# Mutating an antibody Fv against ThiS

The starting design was an antibody Fv modelled against the thiamine biosynthesis protein ThiS from an unclassified Candidatus Omnitrophota. All structures and binding effects here were computed, not measured.

Target: MMVCLNASKREVPLRSTLESLIELLHLGKNSIVIELNRKVVERTAYASTELHENDVIEIVGFVGGG

Starting design: VH: QVQLVQSGAEVKKPGSSVKVSCKVSGGSLSGYIFNWVRQAPGQGLEWMGRIIPDFDFTNYAQKFQGRVTITADESTSTAYMELSSLRSEDTAVYYCARRHISGLDPIWGQGTMVTVSS VL: DIQMTQSPSSLSASVGDRVTITCQASQDVFNFVNWYQHKPGKAPNLLISDASTLKTGVPSRFSGSGSGTHFTFTISSLQPEDIATYYCQHDRSILDSTFGQGTKLEIK

Numbering is sequential along each chain. Binder residues are marked VH or VL; unmarked residues are the target's.

The Fv sat across the target's strands and an adjoining loop. In that loop, Arg38 formed salt bridges with VL Asp50 and Asp91 and a hydrogen bond with VL Asn34, while Val40 paired backbones with VH Ile101. VH Phe55, VH Phe57 and VL Ile94 covered a hydrophobic patch comprising Val33, Val40 and Val60.

## 1. VH F55V, VL F32I, VL S93H

When VH F55V, VL F32I and VL S93H were introduced, predicted binding declined sharply. VH Phe55 had rested on Val33, Val40 and Arg43, VL Phe32 on Asn37, Arg38 and Val56, and VL Ser93 on Glu58. The variant could not be placed reliably, and no single mutation could be blamed. The start remained the incumbent, the best design so far.

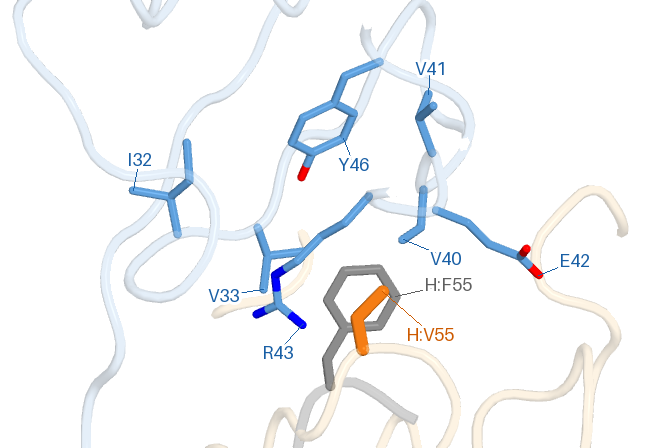
VH F55V is shown near Val33, Val40 and Arg43, with the old side chain gray, the new orange and the target blue. Dashes in these pictures mark polar contacts in a single prediction; some don't hold up in repeat predictions, and the text doesn't count them.

## 2. VH I101R, VL S97I

Introducing VH I101R and VL S97I lowered predicted binding. In CDR-H3, the arginine kept the backbone bond to Val40 and formed a salt bridge with Glu42, but VH Leu104 lost Lys39. VL position 97 had no stable contact either way. The added charge pair was evidently not enough.

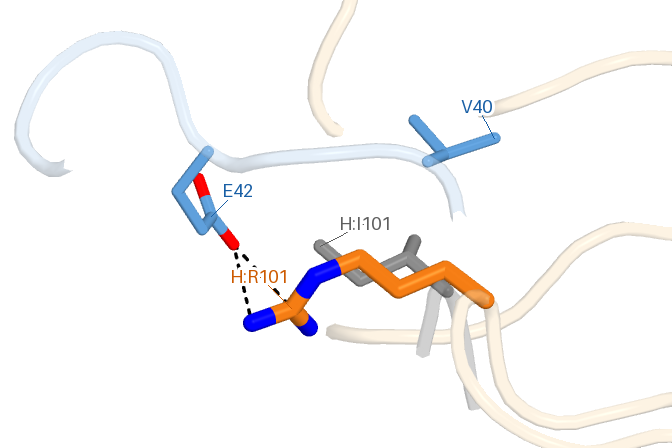
VH I101R is shown with Val40 and Glu42.

## 3. VL S93L

VL S93L — predicted call: far worse. The CDR-L3 serine had lain against Glu58, and leucine alone left the pose uncertain. This acidic edge may accommodate larger side chains poorly.

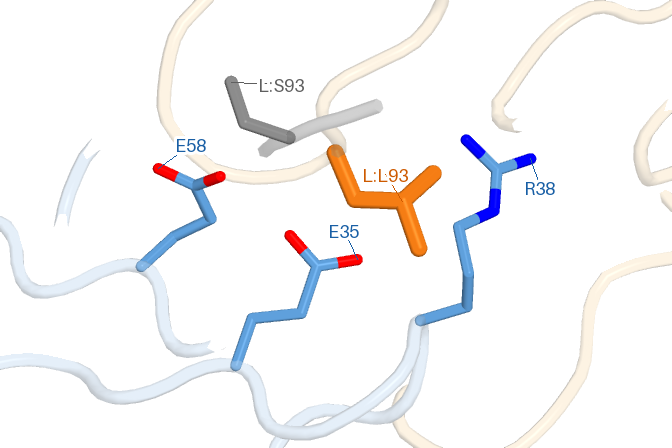
VL S93L is shown with Glu35, Arg38 and Glu58.

## 4. VH D54S, VH F55R, VL D50Q

VH D54S, VH F55R and VL D50Q within the binding region strongly disfavored modelled binding, and no dependable pose emerged. VH Asp54 had only grazed Arg43, so losing the VH Phe55 ring or the VL Asp50 salt bridge to Arg38 seemed the likelier cause.

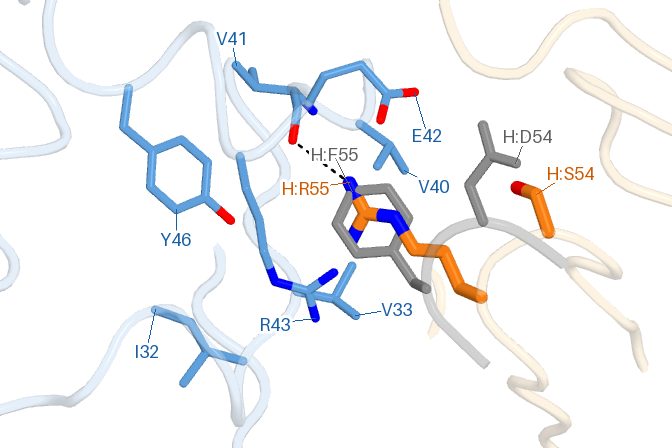
VH F55R and D54S are shown near Val33, Val40 and Arg43.

## 5. VH I33Y

Once VH I33Y was introduced, the Fv became a weaker predicted binder. The CDR-H1 isoleucine had brushed Val40; tyrosine found no lasting contact, and VH Leu104 lost Lys39. The larger ring may have disturbed CDR-H3.

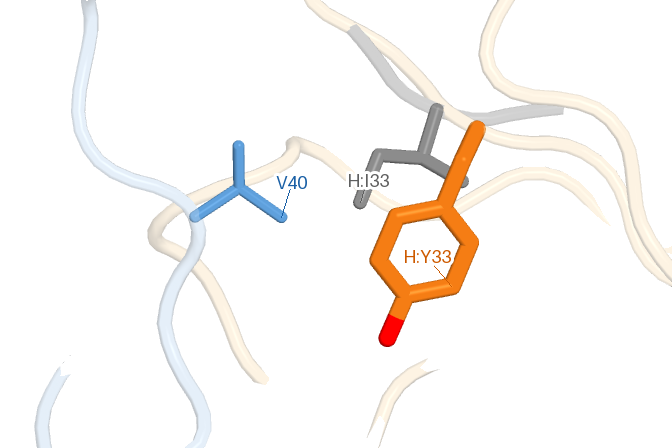
VH I33Y is shown with Val40.

## 6. VH R99E, VL F30M, VL S93Y

VH R99E, VL F30M and VL S93Y were predicted to be detrimental relative to the incumbent. VH position 99 lost its faint contact with Arg38, and VL Met30 kept Val56 but not Cys4. VL Tyr93 gained a backbone hydrogen bond to Glu35 and leaned on Arg38 and Val40.

Despite further gains along CDR-L3, VH Leu104 lost Arg38 and Lys39, and VL Phe32 lost Asn37. Poorer packing around the target loop may have outweighed the additions.

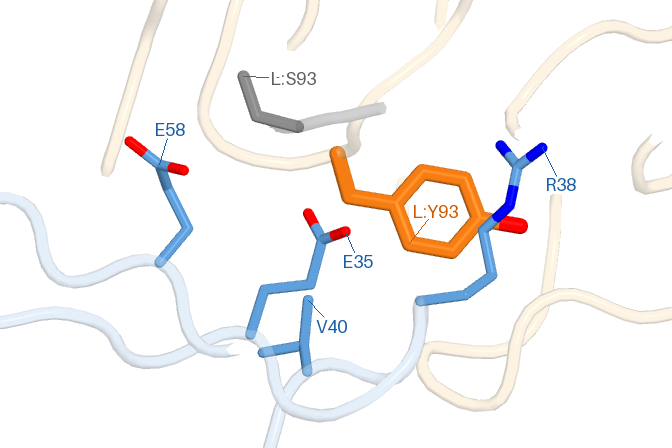
VL S93Y is shown with Glu35, Arg38, Val40 and Glu58.

## 7. VL D91F

When VL D91F was introduced, computed binding fell steeply, with no trustworthy pose. Phenylalanine could not replace the aspartate's salt bridge to Arg38, suggesting that this site needed the negative charge, the smaller size, or both.

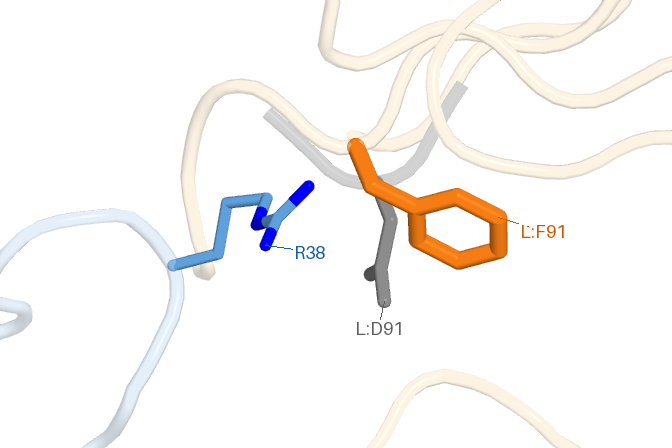
VL D91F is shown with Arg38.

## 8. VL S93A, VL I94L

Introducing VL S93A and I94L raised predicted binding. The alanine traded Glu58 for packing and a backbone hydrogen bond with Glu35. The leucine kept isoleucine's contacts with Val33, Glu35 and Val60 and added Ile34 and Glu58. Nearby, VL Arg92 gained a salt bridge to Glu35, and VL Leu95 moved from Val60 to Glu58.

Together, the mutations appeared to seat CDR-L3 better along the strands. Both were carried into the new incumbent.

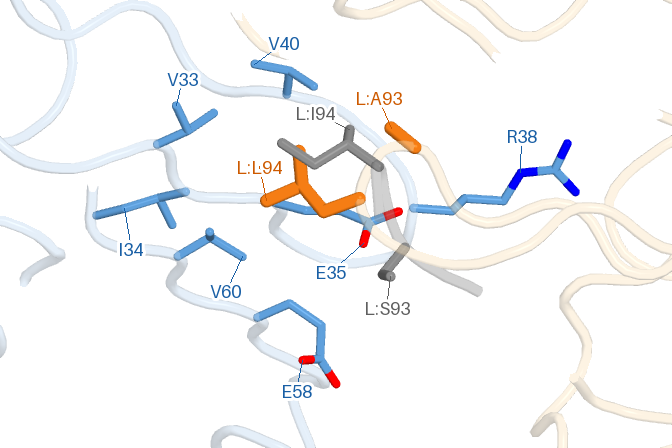
VL I94L and S93A are shown with Val33, Ile34, Glu35, Glu58 and Val60.

## 9. VL D50Q, VL R92N

VL D50Q with R92N — predicted call: far worse. VL Asp50 had paired with Arg38, and VL Arg92 with Glu35 and Glu58. With neutral amides at both positions, no reliable pose remained, plausibly because those salt bridges could no longer form.

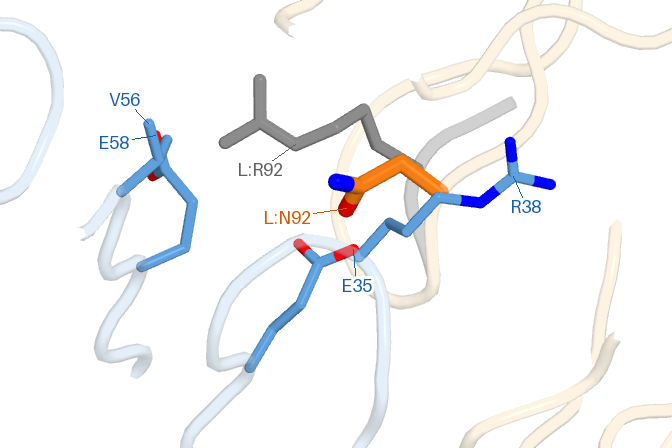
VL R92N, laid onto the earlier design's pose, is shown near Glu35, Arg38 and Glu58.

## 10. VH F57Y

VH F57Y within CDR-H2 favored modelled binding and joined the incumbent. The ring kept Val60 but lost the Phe62 contact seen in the previous incumbent, and VL Leu94 lost its backbone bond to Glu35 in this model. The contacts did not explain the gain.

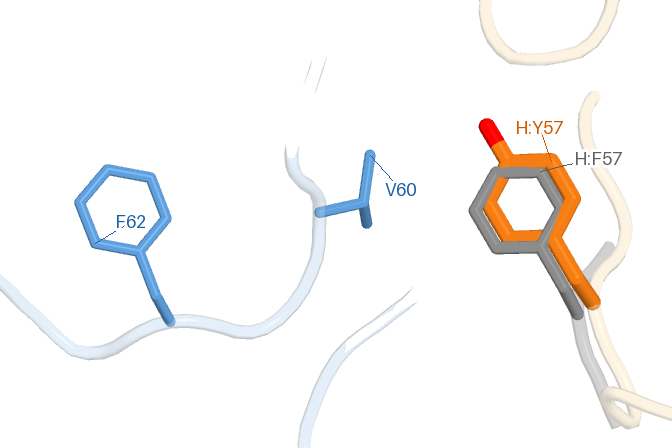
VH F57Y is shown with Val60 and Phe62.

## 11. VH F55Y, VH I101T, VL L95V

Once VH F55Y, VH I101T and VL L95V were introduced, the Fv became a tighter predicted binder. VH Tyr55 retained Val33, Val40 and Arg43 and also reached Phe62. VH Thr101 kept the Val40 backbone bond but released Glu42, while VL Val95 stayed on Glu58.

VH Ser102 took over Lys39 from VH Leu104, and VH Gly103 gained a backbone bond to Arg38. This closer CDR-H3 fit may have offset losing the VL Asn34 bond to Arg38 and the VL Arg92 bridge to Glu35. All three mutations were carried forward, their separate contributions unknown.

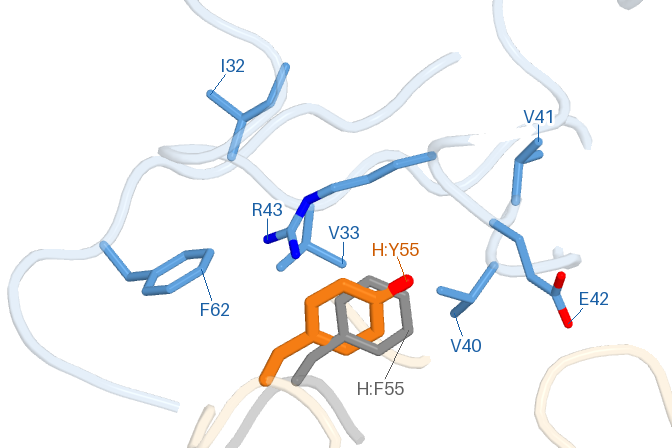
VH F55Y is shown with Val33, Val40, Arg43 and Phe62.

## 12. VH G103S, VL L94F

VH G103S and VL L94F were predicted to be strongly detrimental relative to the incumbent. The serine lost glycine's bond to Arg38, and VH Ser102 lost Lys39. The phenylalanine exchanged Ile34 for Val40, while VL Arg92 lost packing on Glu35 and Arg38. Added bulk at either site may have unsettled the loops.

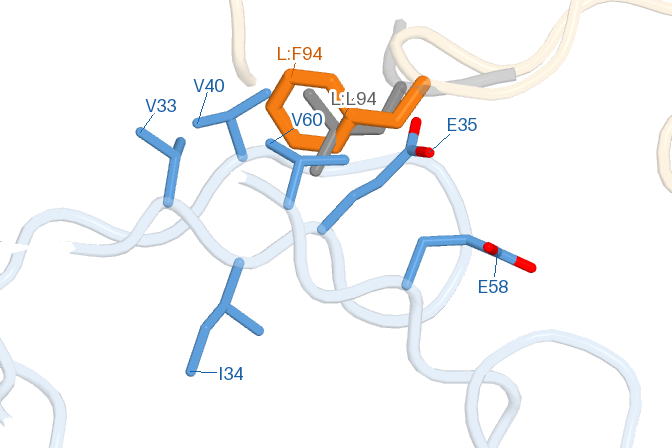
VL L94F is shown with Val33, Ile34, Glu35 and Val40.

## 13. VH I52Y, VH T101V, VL L94W

When VH I52Y, VH T101V and VL L94W were introduced, predicted binding declined sharply. VH Tyr52 turned a glancing Val40 contact into packing on Val33 and Val40 and a hydrogen bond to Glu35. VH Val101 kept threonine's contacts.

However, the pose shifted, and VL Trp94 left Val33, Ile34 and Glu35 for Asn6 and Ala7. Tryptophan was possibly too large for leucine's place.

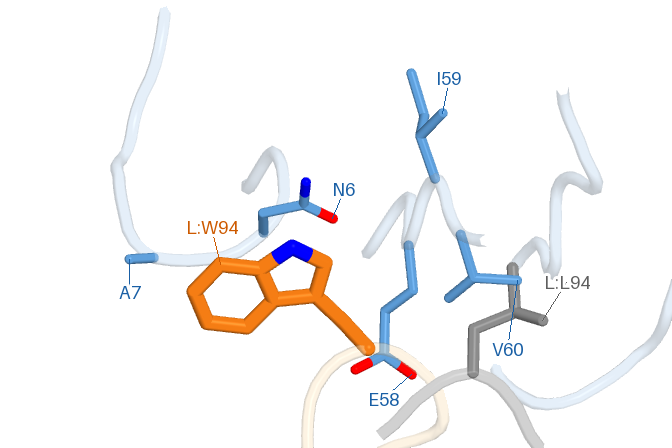
VL L94W is shown near Asn6, Ala7, Glu58 and Val60, with the old binder laid onto the new pose.

## 14. VH Y55F, VH T101I, VL A93S

Introducing the reversions VH Y55F, VH T101I and VL A93S lowered predicted binding. VH Phe55 kept all of tyrosine's partners, so reaching Phe62 did not require the hydroxyl. VH Ile101 regained Glu42, and VL Ser93 added a bond to the Arg38 backbone. Meanwhile, VH Ser102 lost Lys39 and VH Gly103 lost Arg38, again suggesting that this CDR-H3 arrangement mattered.

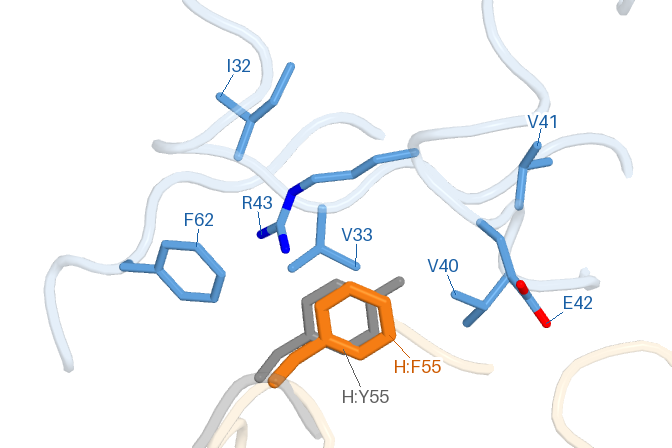
VH Y55F is shown with Val33, Val40, Arg43 and Phe62.

## 15. VH S102N, VL A93N, VL L94F

VH S102N, VL A93N and VL L94F — predicted call: far worse. VH Asn102 only skimmed Lys39, where serine had packed. VL Asn93 added hydrogen bonds to Glu35 and the Arg38 backbone, but VL Phe94 lacked leucine's backbone bond to Glu35, and VL Val95 lost Glu58. The new bonds may not have repaid the cost of fitting larger residues.

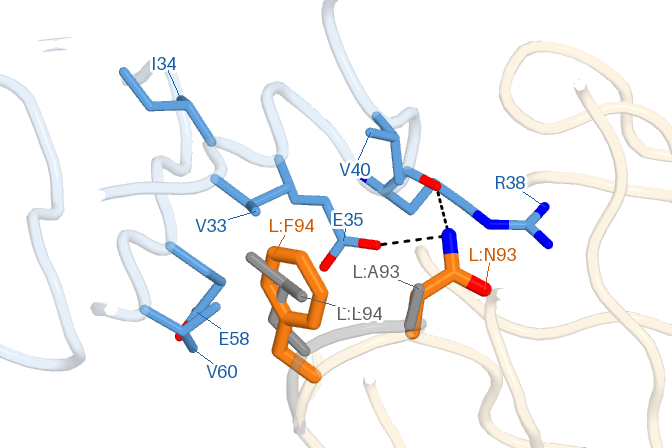
VL L94F and A93N are shown with Val33, Glu35, Arg38 and Glu58.

## 16. VH G103A, VL F32R

VH G103A and VL F32R within the binding region strongly disfavored computed binding, leaving no credible pose. The glycine's backbone had bonded to Arg38, and the phenylalanine had covered Asn37, Arg38 and Val56. Restricting CDR-H3 or placing a positive charge beside Arg38 could each have been responsible.

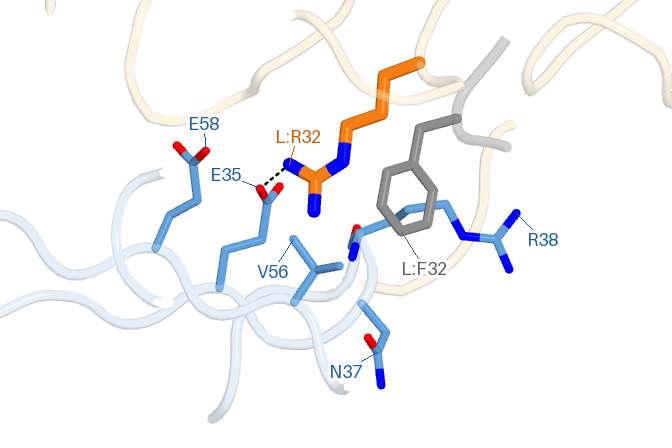
VL F32R is shown with Asn37, Arg38 and Val56.

## The final design and the target's preferences

Design 11 was the overall best, with a confidently modelled interface and far better predicted binding than the start. It carried VH F55Y, F57Y and I101T, and VL S93A, I94L and L95V.

Final design: VH: QVQLVQSGAEVKKPGSSVKVSCKVSGGSLSGYIFNWVRQAPGQGLEWMGRIIPDYDYTNYAQKFQGRVTITADESTSTAYMELSSLRSEDTAVYYCARRHTSGLDPIWGQGTMVTVSS VL: DIQMTQSPSSLSASVGDRVTITCQASQDVFNFVNWYQHKPGKAPNLLISDASTLKTGVPSRFSGSGSGTHFTFTISSLQPEDIATYYCQHDRALVDSTFGQGTKLEIK

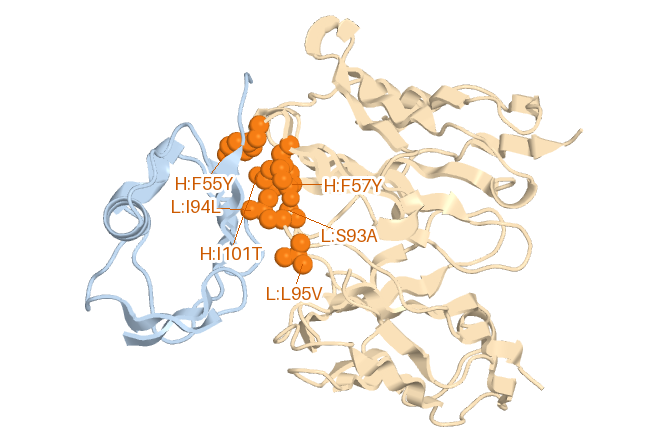
The final complex is shown with the target pale blue, the binder pale orange and side chains differing from the start as orange spheres.

Around Arg38, the predictions favored keeping the acidic VL Asp50 and the aromatic VL Phe32. They also favored VL Asp91, although its salt bridge was not among the final contacts. Along Arg38 to Val40, they favored a CDR-H3 with small residues and backbone hydrogen bonds, provided by VH Thr101, Ser102 and Gly103.

On the strands, they favored tyrosines at VH 55 and 57 and leucine at VL 94 over the hydrophobic patch, a small alanine at VL 93 beside Glu35, and VL Arg92 opposite Glu58.

They disfavored larger residues at VL 93, aromatics at VL 94, any tested replacement of VH Gly103, loss of the VH 55 ring and neutralized salt bridges, though most of this evidence came from combined mutations. Extra contacts often failed to improve predicted binding when existing ones were lost.